The target was a PemK-like, MazF-like toxin of a type II toxin-antitoxin system from Comamonadaceae, possibly a single domain of it: MAGDIVWCHFPQLPGLAPGPKPRPALVLEVREVVSGRLRVLVAYGTSKKLTSLHAGEFVVGKADVGAFRLAGLQADTKFCLQDAVELDFDDTWFKPPAHRPFGENPKIGVLHASLMRKAASAWKAVHSARKVK

The starting binder was an antibody Fv: VH: DVQLQESGPSLVKPSQTLSLTCSVTGDSIGSFYWSWIRKFPGNRLEYMGYVKYNGDASYNPSLKSRISITRDTSKNQYYLDLNSVTTEDTATYYCANSLQDYWGQGTLVTVSA VL: DIVLTQSPATLSVTPGNSVSLSCRASQSKAKYVHWYQQKSHESPRLLIKATSKRSSGIPSRFSGSGSGTDFTLSINSVETEDFGMYFCQQATSGPLTFGGGTKLEIK

Here is the predicted structure of the unmutated complex.
């Protein structure tokens, strides 16, 4: 689950409702909430502004063919860990891509192991200690 | 389970700053969005804003010049500061998690001379 | 801002009967609403998320529906513990806004 890439109707913050367009999202954390319900912490992926990386961002691109294919992506994608959200792991937010049978989970791929340190570094950068109040 | 608890003064004088604390147990504020919501006399609810796990905040435009929402991850607490209050700011103040399925019990703050 | 209009303001019902509470959004981009229950001296309780999904632990007699600008909370066979205030909230577009509430009371 963590490291999975899922098809997500990611909310448009400050909104807390399913977004209008599904996109890839990286699962950062999974936890069980009451009675077998799962919640996931997810960061959205975007194909925009790929060369202007802020703290908490990293790209999975076509130049790394193996990682790109394993992630199940169709375009160079930037994951934005500075905008991670907690969502219930249910069909409110997560649905399989349009060409899959009903009942399959919304997983489209997995973050390649070689990129896991990059993701961890991005997450650490999001939590820099500069402004503790 | 996640629990949220508001604390702070119940009476604030006009023109002063209203300051409240939300203490969170059962979860870390380092991973989520944390909100303040208030309920006026007469049952009108207003979403005030949130603070993110990285310290960035977003505010209701109606409060933009007066509101600050901050946090201290080492204490697992987040805060509301509302400047220059008037009697119109008398309300019950709630803290809530990002999904709004966990709420504090609320604290009534009266703004009165 | 998206204004949510709830009707009726007060709804009197005999326990055992079913009711529907209305929430109308001023703009179609609202798309989804959340529903909350608040009893006297309690905090709001999330009932329905994203128009139609019951929150954890919410009895099946509560259901939500709607699309566009018109949303409905339905309560089948109202029970005595259901009396109180009900609010809708649009959470699709900032700023997030609540409806004015419907008071459900015993007839």

Residues are numbered sequentially along each chain, with H: and L: marking the heavy and light chains and target residues left unprefixed. The site comprised a loop from Leu13 to Pro18, a stretch from Leu81 to Asp91 rich in acidic residues, strands bearing Arg31, Arg37 and Arg39, and a helix presenting Trp123 and Val126. All structures and binding effects described here were computed and would require experimental testing. Each mutant was made from, and compared with, the best design to that point, termed the parent.

L:Thr92→Leu replaced a CDR-L3 residue that grazed Gln12, Gly15 and Ala17. In its presence, predicted binding appeared greatly diminished. No reliable complex was obtained, and such faint original contacts did not explain the loss.

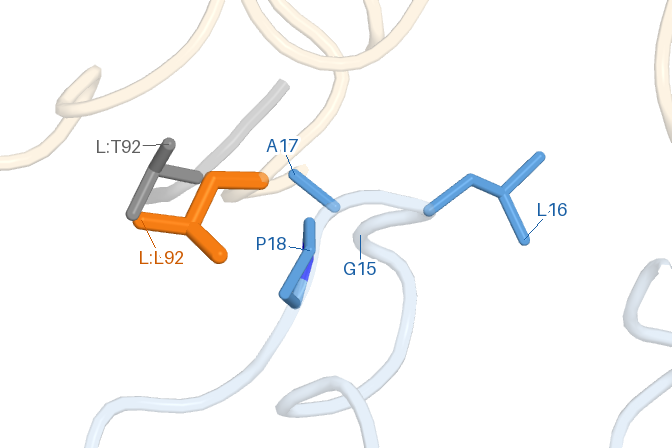
L:Thr92→Leu beside Gly15 to Pro18, with the old side chain gray, the new one orange and target residues blue. Throughout, dashed lines are the polar contacts of just the one model drawn; a bond that most other predictions lack is treated as absent in the text.

H:Tyr53→Phe + H:Ser98→Ile altered two loops. In CDR-H2, the tyrosine hydrogen-bonded to the backbone from Leu81 to Ala84 and rested against Gln82, Ala84, Trp123 and Val126; in CDR-H3, the serine brushed Leu16 and Glu86. The prediction was a far worse binder. Its placement was uncertain, and loss of the tyrosine hydroxyl could not be separated from added bulk at H:98.

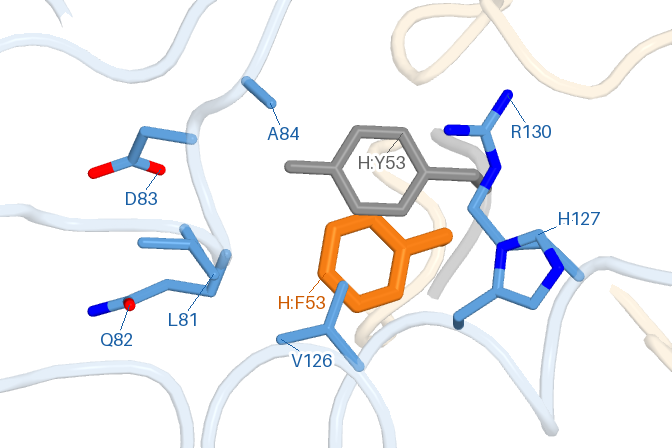
H:Tyr53→Phe near Leu81 to Ala84 and Val126.

Once H:Tyr53→Gln was introduced alone, removing the same ring and hydroxyl, predicted binding became neither tighter nor weaker. The binder shifted, position 53 met Arg130, and H:Ile29 reached Glu29 and Arg31. These contacts may have compensated, suggesting that the tyrosine's hydrogen bonds were dispensable.

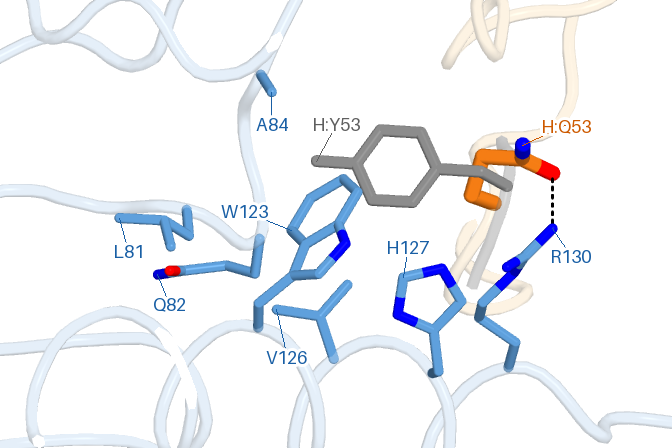
H:Tyr53→Gln near Gln82, Trp123, Val126 and Arg130.

H:Asn97→Lys changed a CDR-H3 residue in marginal contact with Arg39. Modelled binding appeared sharply diminished. No dependable pose emerged, although repulsion between lysine and arginine was a plausible cause.

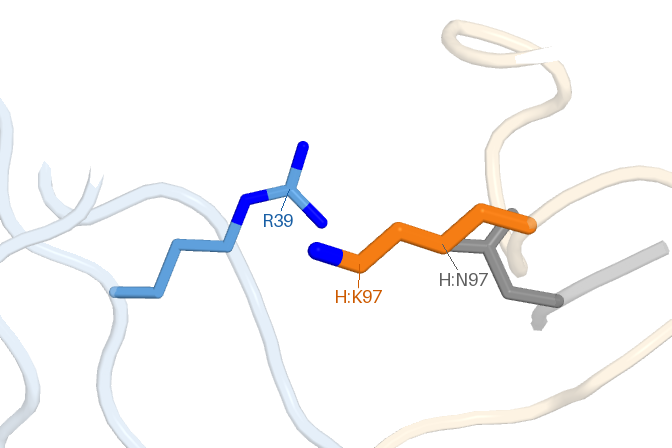
H:Asn97→Lys beside Arg39.

H:Tyr33→Ile + H:Ser58→Tyr exchanged a CDR-H1 ring lying on Leu13 and Val85 and a CDR-H2 serine with no persistent partner. The computed result was a better binder, which became the parent. The isoleucine retained Leu13, the new tyrosine lay against Pro14, and H:Leu99 gained Leu87. Aromatic rings pack well on proline, but this mutant could not apportion credit between the swaps.

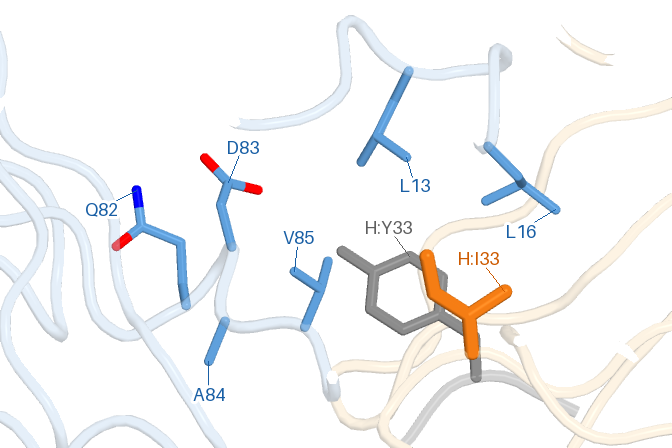
H:Tyr33→Ile near Leu13, Leu16 and Val85.

Once H:Ser98→Gly removed the side chain skirting Leu16 and Glu86, the binder was predicted to be no tighter and no weaker, and the parent was kept. The glycine only grazed Leu16, and the pose moved, with H:Phe32 trading Leu41, Ala84 and Trp123 for Leu13 and Val85. The serine apparently contributed little.

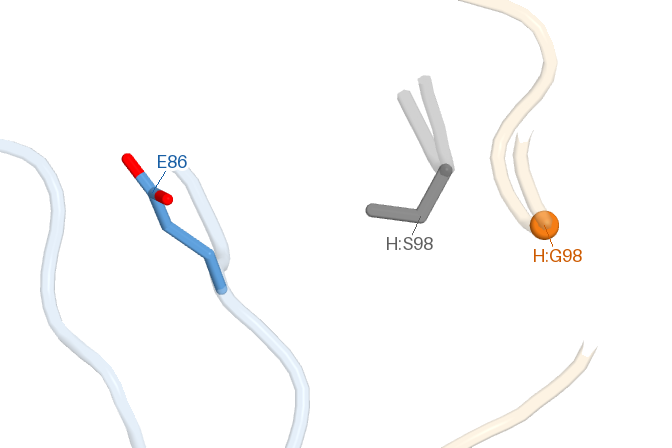
H:Ser98→Gly beside Glu86.

H:Tyr53→Val replaced a ring that, in this parent, packed only against Val126. Predicted binding appeared enhanced, and the swap was carried forward. In a shifted pose, the valine contacted Gln82, Ala84, Trp123 and Val126, while the H:Gly30 backbone hydrogen-bonded to His127. A compact nonpolar group probably fitted this largely hydrophobic patch more closely.

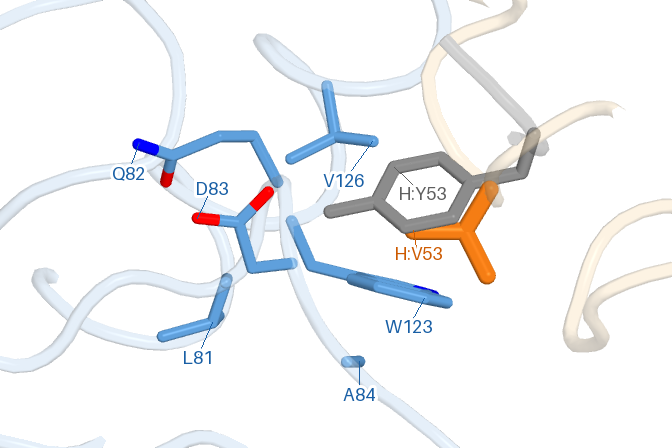
H:Tyr53→Val among Gln82, Ala84, Trp123 and Val126.

H:Lys52→Glu reversed the charge of a CDR-H2 residue salt-bridged to Asp83. The model indicated a much worse binder. The glutamate lay close to Asp83, presumably turning attraction into repulsion, and the hydrogen bond to His127 was lost.

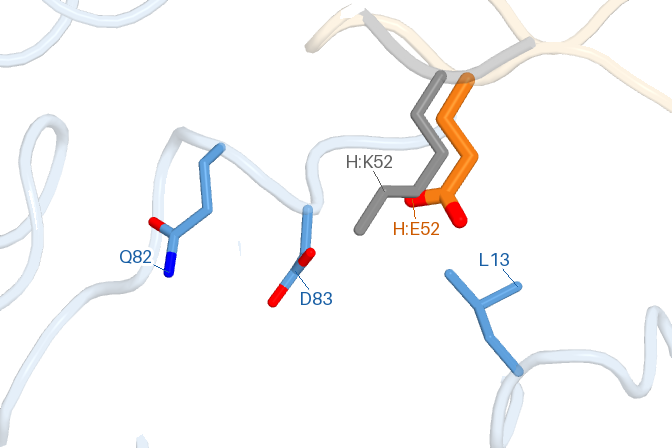
H:Lys52→Glu near Leu13, Gln82 and Asp83.

Once H:Lys52→His was introduced at the same salt bridge, the binder became far weaker in the prediction. Histidine, shorter and mostly neutral, touched Leu13 and Asp83 without forming an ion pair. Avoiding repulsion thus seemed insufficient; the position appeared to need a positive charge.

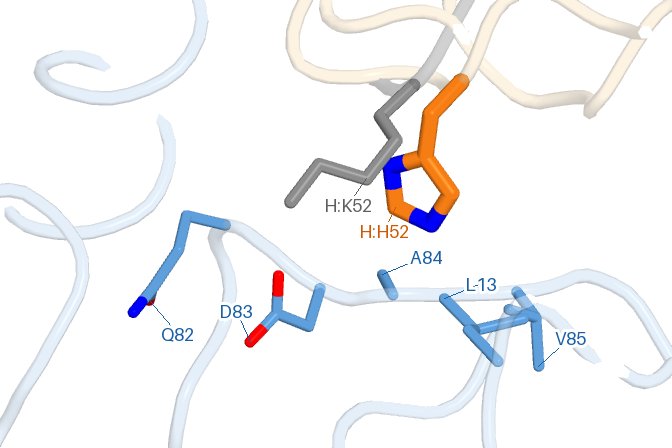
H:Lys52→His near Leu13 and Asp83.

H:Val53→Asn put an amide in place of the valine lodged against Gln82, Ala84, Trp123 and Val126. Computed binding appeared diminished. Like glutamine earlier, asparagine left the patch for Arg130. Polar side chains seemed unable to supply the packing that valine provided.

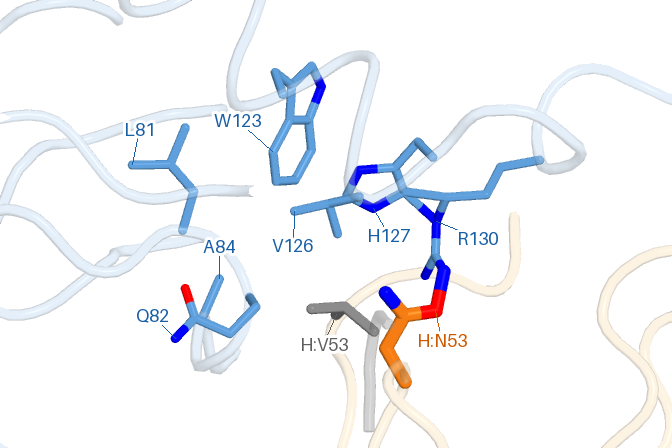
H:Val53→Asn near Ala84, Trp123, Val126 and Arg130.

L:Ala91→Tyr enlarged a CDR-L3 residue that touched Leu16 and formed main-chain hydrogen bonds with Leu16 and Ala17. This gave a better predicted binder and a new parent. The hydrogen bonds persisted and packing extended to Ala17. Greater coverage of the nonpolar loop probably outweighed the loss of a salt bridge between L:Lys49 and Asp90.

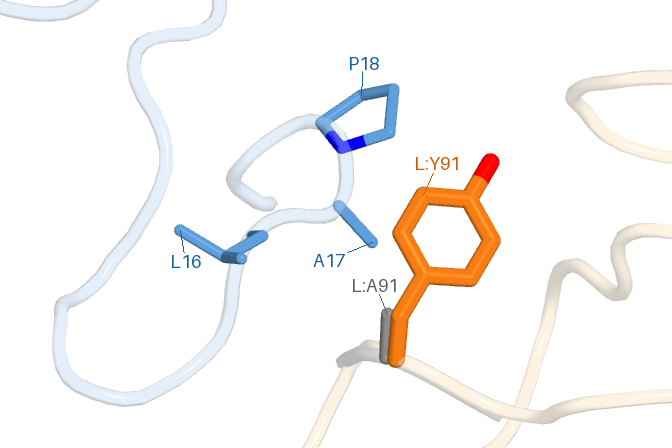
L:Ala91→Tyr beside Leu16, Ala17 and Pro18.

H:Asp27→Glu + H:Ile33→Tyr involved a CDR-H1 aspartate paired with Arg31 and an isoleucine that by then only brushed Leu16, Ala84 and Val85. Once both were introduced, modelled binding became neither tighter nor weaker, and neither was retained. The glutamate preserved the salt bridge, while the tyrosine packed on Leu13, Leu16, Ala84 and Val85 and hydrogen-bonded to the backbone of Asp83 and Ala84. Additional contacts evidently did not guarantee a gain.

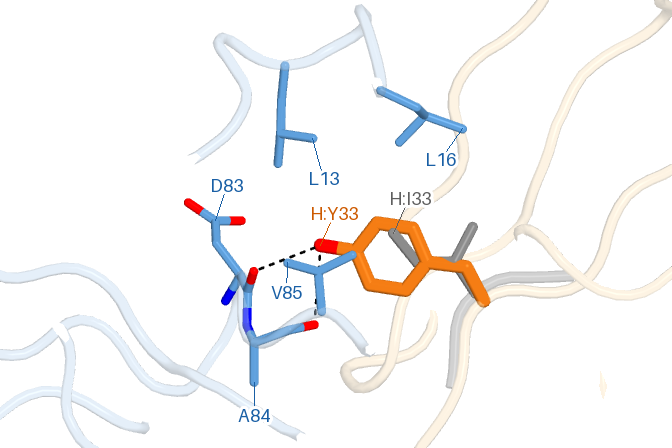
H:Ile33→Tyr near Leu13, Leu16 and Asp83 to Val85.

H:Asp56→Phe + L:Tyr32→Asp removed a CDR-H2 salt bridge to Arg130 and a CDR-L1 ring resting on Pro18. In their presence, predicted binding appeared strongly diminished. The phenylalanine reached Lys131 and Val132, whereas the new aspartate found no stable partner. Either lost interaction might have been responsible.

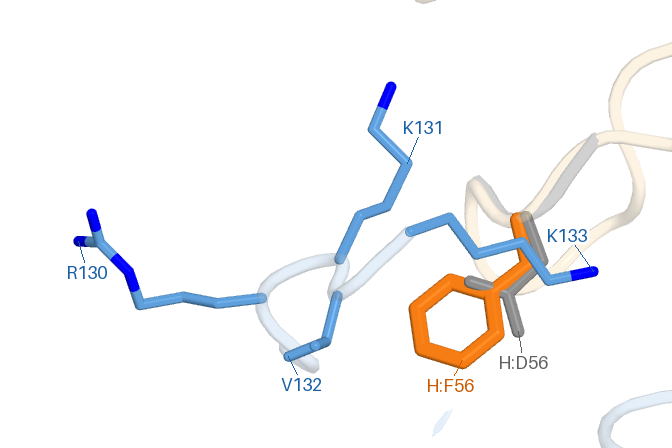
H:Asp56→Phe near Arg130 to Lys133.

H:Gly30→Ala added a methyl group where the CDR-H1 backbone hydrogen-bonded to His127. The prediction was essentially no change in binding, and glycine was kept. Alanine merely skimmed His127, implying that the hydrogen bond mattered little.

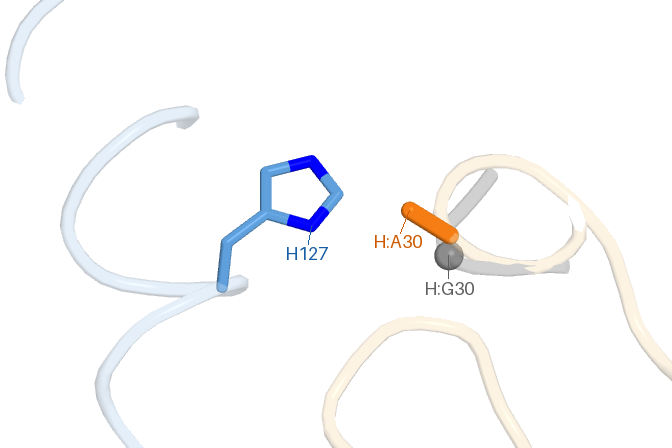
H:Gly30→Ala beside His127.

Once L:Tyr32→Asp alone took the ring off Pro18, the binder was computed to be much weaker. The aspartate again lacked a lasting contact, the pose shifted, and H:Tyr50 lost its hold on the Pro14 backbone and Leu16. This swap could therefore account for the earlier double mutant's decline, probably because a small carboxylate cannot cover proline as a ring does.

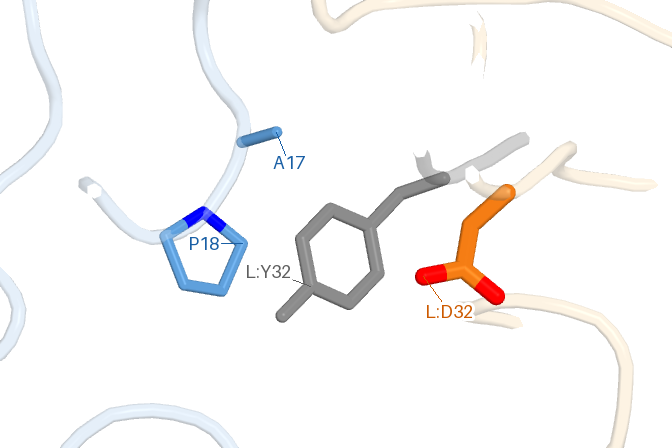
L:Tyr32→Asp beside Ala17 and Pro18.

H:Phe32→Asn replaced a CDR-H1 ring lying against Arg31, Leu41 and Glu86. Modelled binding appeared enhanced, and the mutant became the parent. The asparagine hydrogen-bonded to Glu86, and the H:Ser31 backbone to Arg31, although H:Asp27 lost its salt bridge and approached the like-charged Glu86. A small hydrogen-bond donor seemed to suit this charged surface better than a hydrophobic ring.

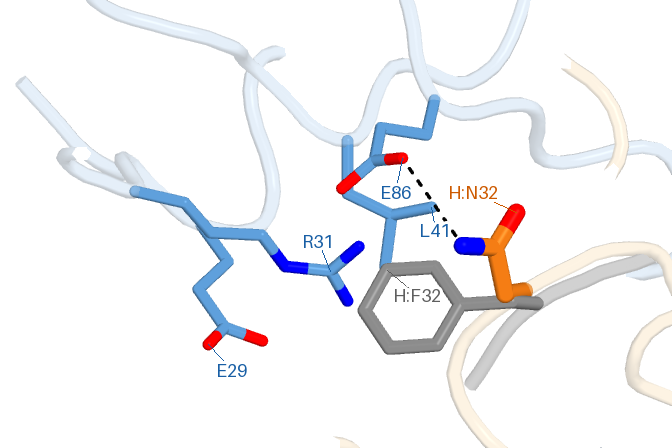
H:Phe32→Asn near Glu29, Arg31, Leu41 and Glu86.

H:Gly30→Ser changed the residue whose backbone bonded to His127. No appreciable change in binding was predicted, and the parent stood. Serine packed against His127 in place of the hydrogen bond, which, together with the alanine result, suggested tolerance of small residues.

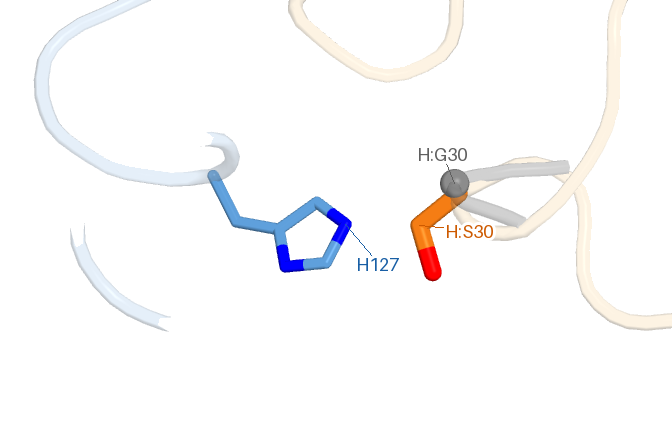
H:Gly30→Ser beside His127.

The best design overall carried H:Phe32→Asn + H:Tyr33→Ile + H:Tyr53→Val + H:Ser58→Tyr + L:Ala91→Tyr. Its interface was modelled with confidence, and it was predicted to bind far better than the starting Fv: VH: DVQLQESGPSLVKPSQTLSLTCSVTGDSIGSNIWSWIRKFPGNRLEYMGYVKVNGDAYYNPSLKSRISITRDTSKNQYYLDLNSVTTEDTATYYCANSLQDYWGQGTLVTVSA VL: DIVLTQSPATLSVTPGNSVSLSCRASQSKAKYVHWYQQKSHESPRLLIKATSKRSSGIPSRFSGSGSGTDFTLSINSVETEDFGMYFCQQYTSGPLTFGGGTKLEIK

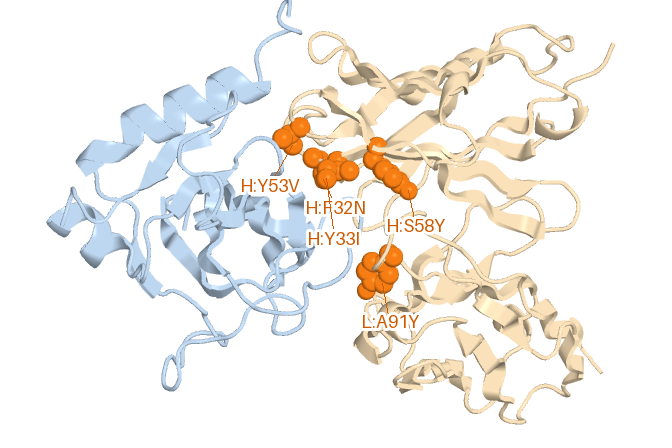
The final complex, with the target pale blue, the binder pale orange and side chains differing from the start shown as orange spheres.

Overall, the predictions favored aromatic cover for the target's Pro14 to Pro18 loop, with L:Tyr32 on Pro18 and L:Tyr91 on Leu16 and Ala17. H:Tyr50 and H:Tyr58 covered Pro14, although neither was tested alone. Elsewhere they favored a compact hydrophobic residue at H:53 against Ala84, Trp123 and Val126, a lysine at H:52 opposite Asp83, and a small polar donor at H:32 facing Glu86. Salt bridges from H:Asp101 to Arg39, L:Lys49 to Asp88 and L:Lys53 to Asp91 persisted but were never probed, and H:30 accepted glycine, alanine or serine. The predictions argued against giving up the positive charge at H:52, and against an amide in place of H:Val53, an aspartate at L:32, a lysine at H:97 or a leucine at L:92.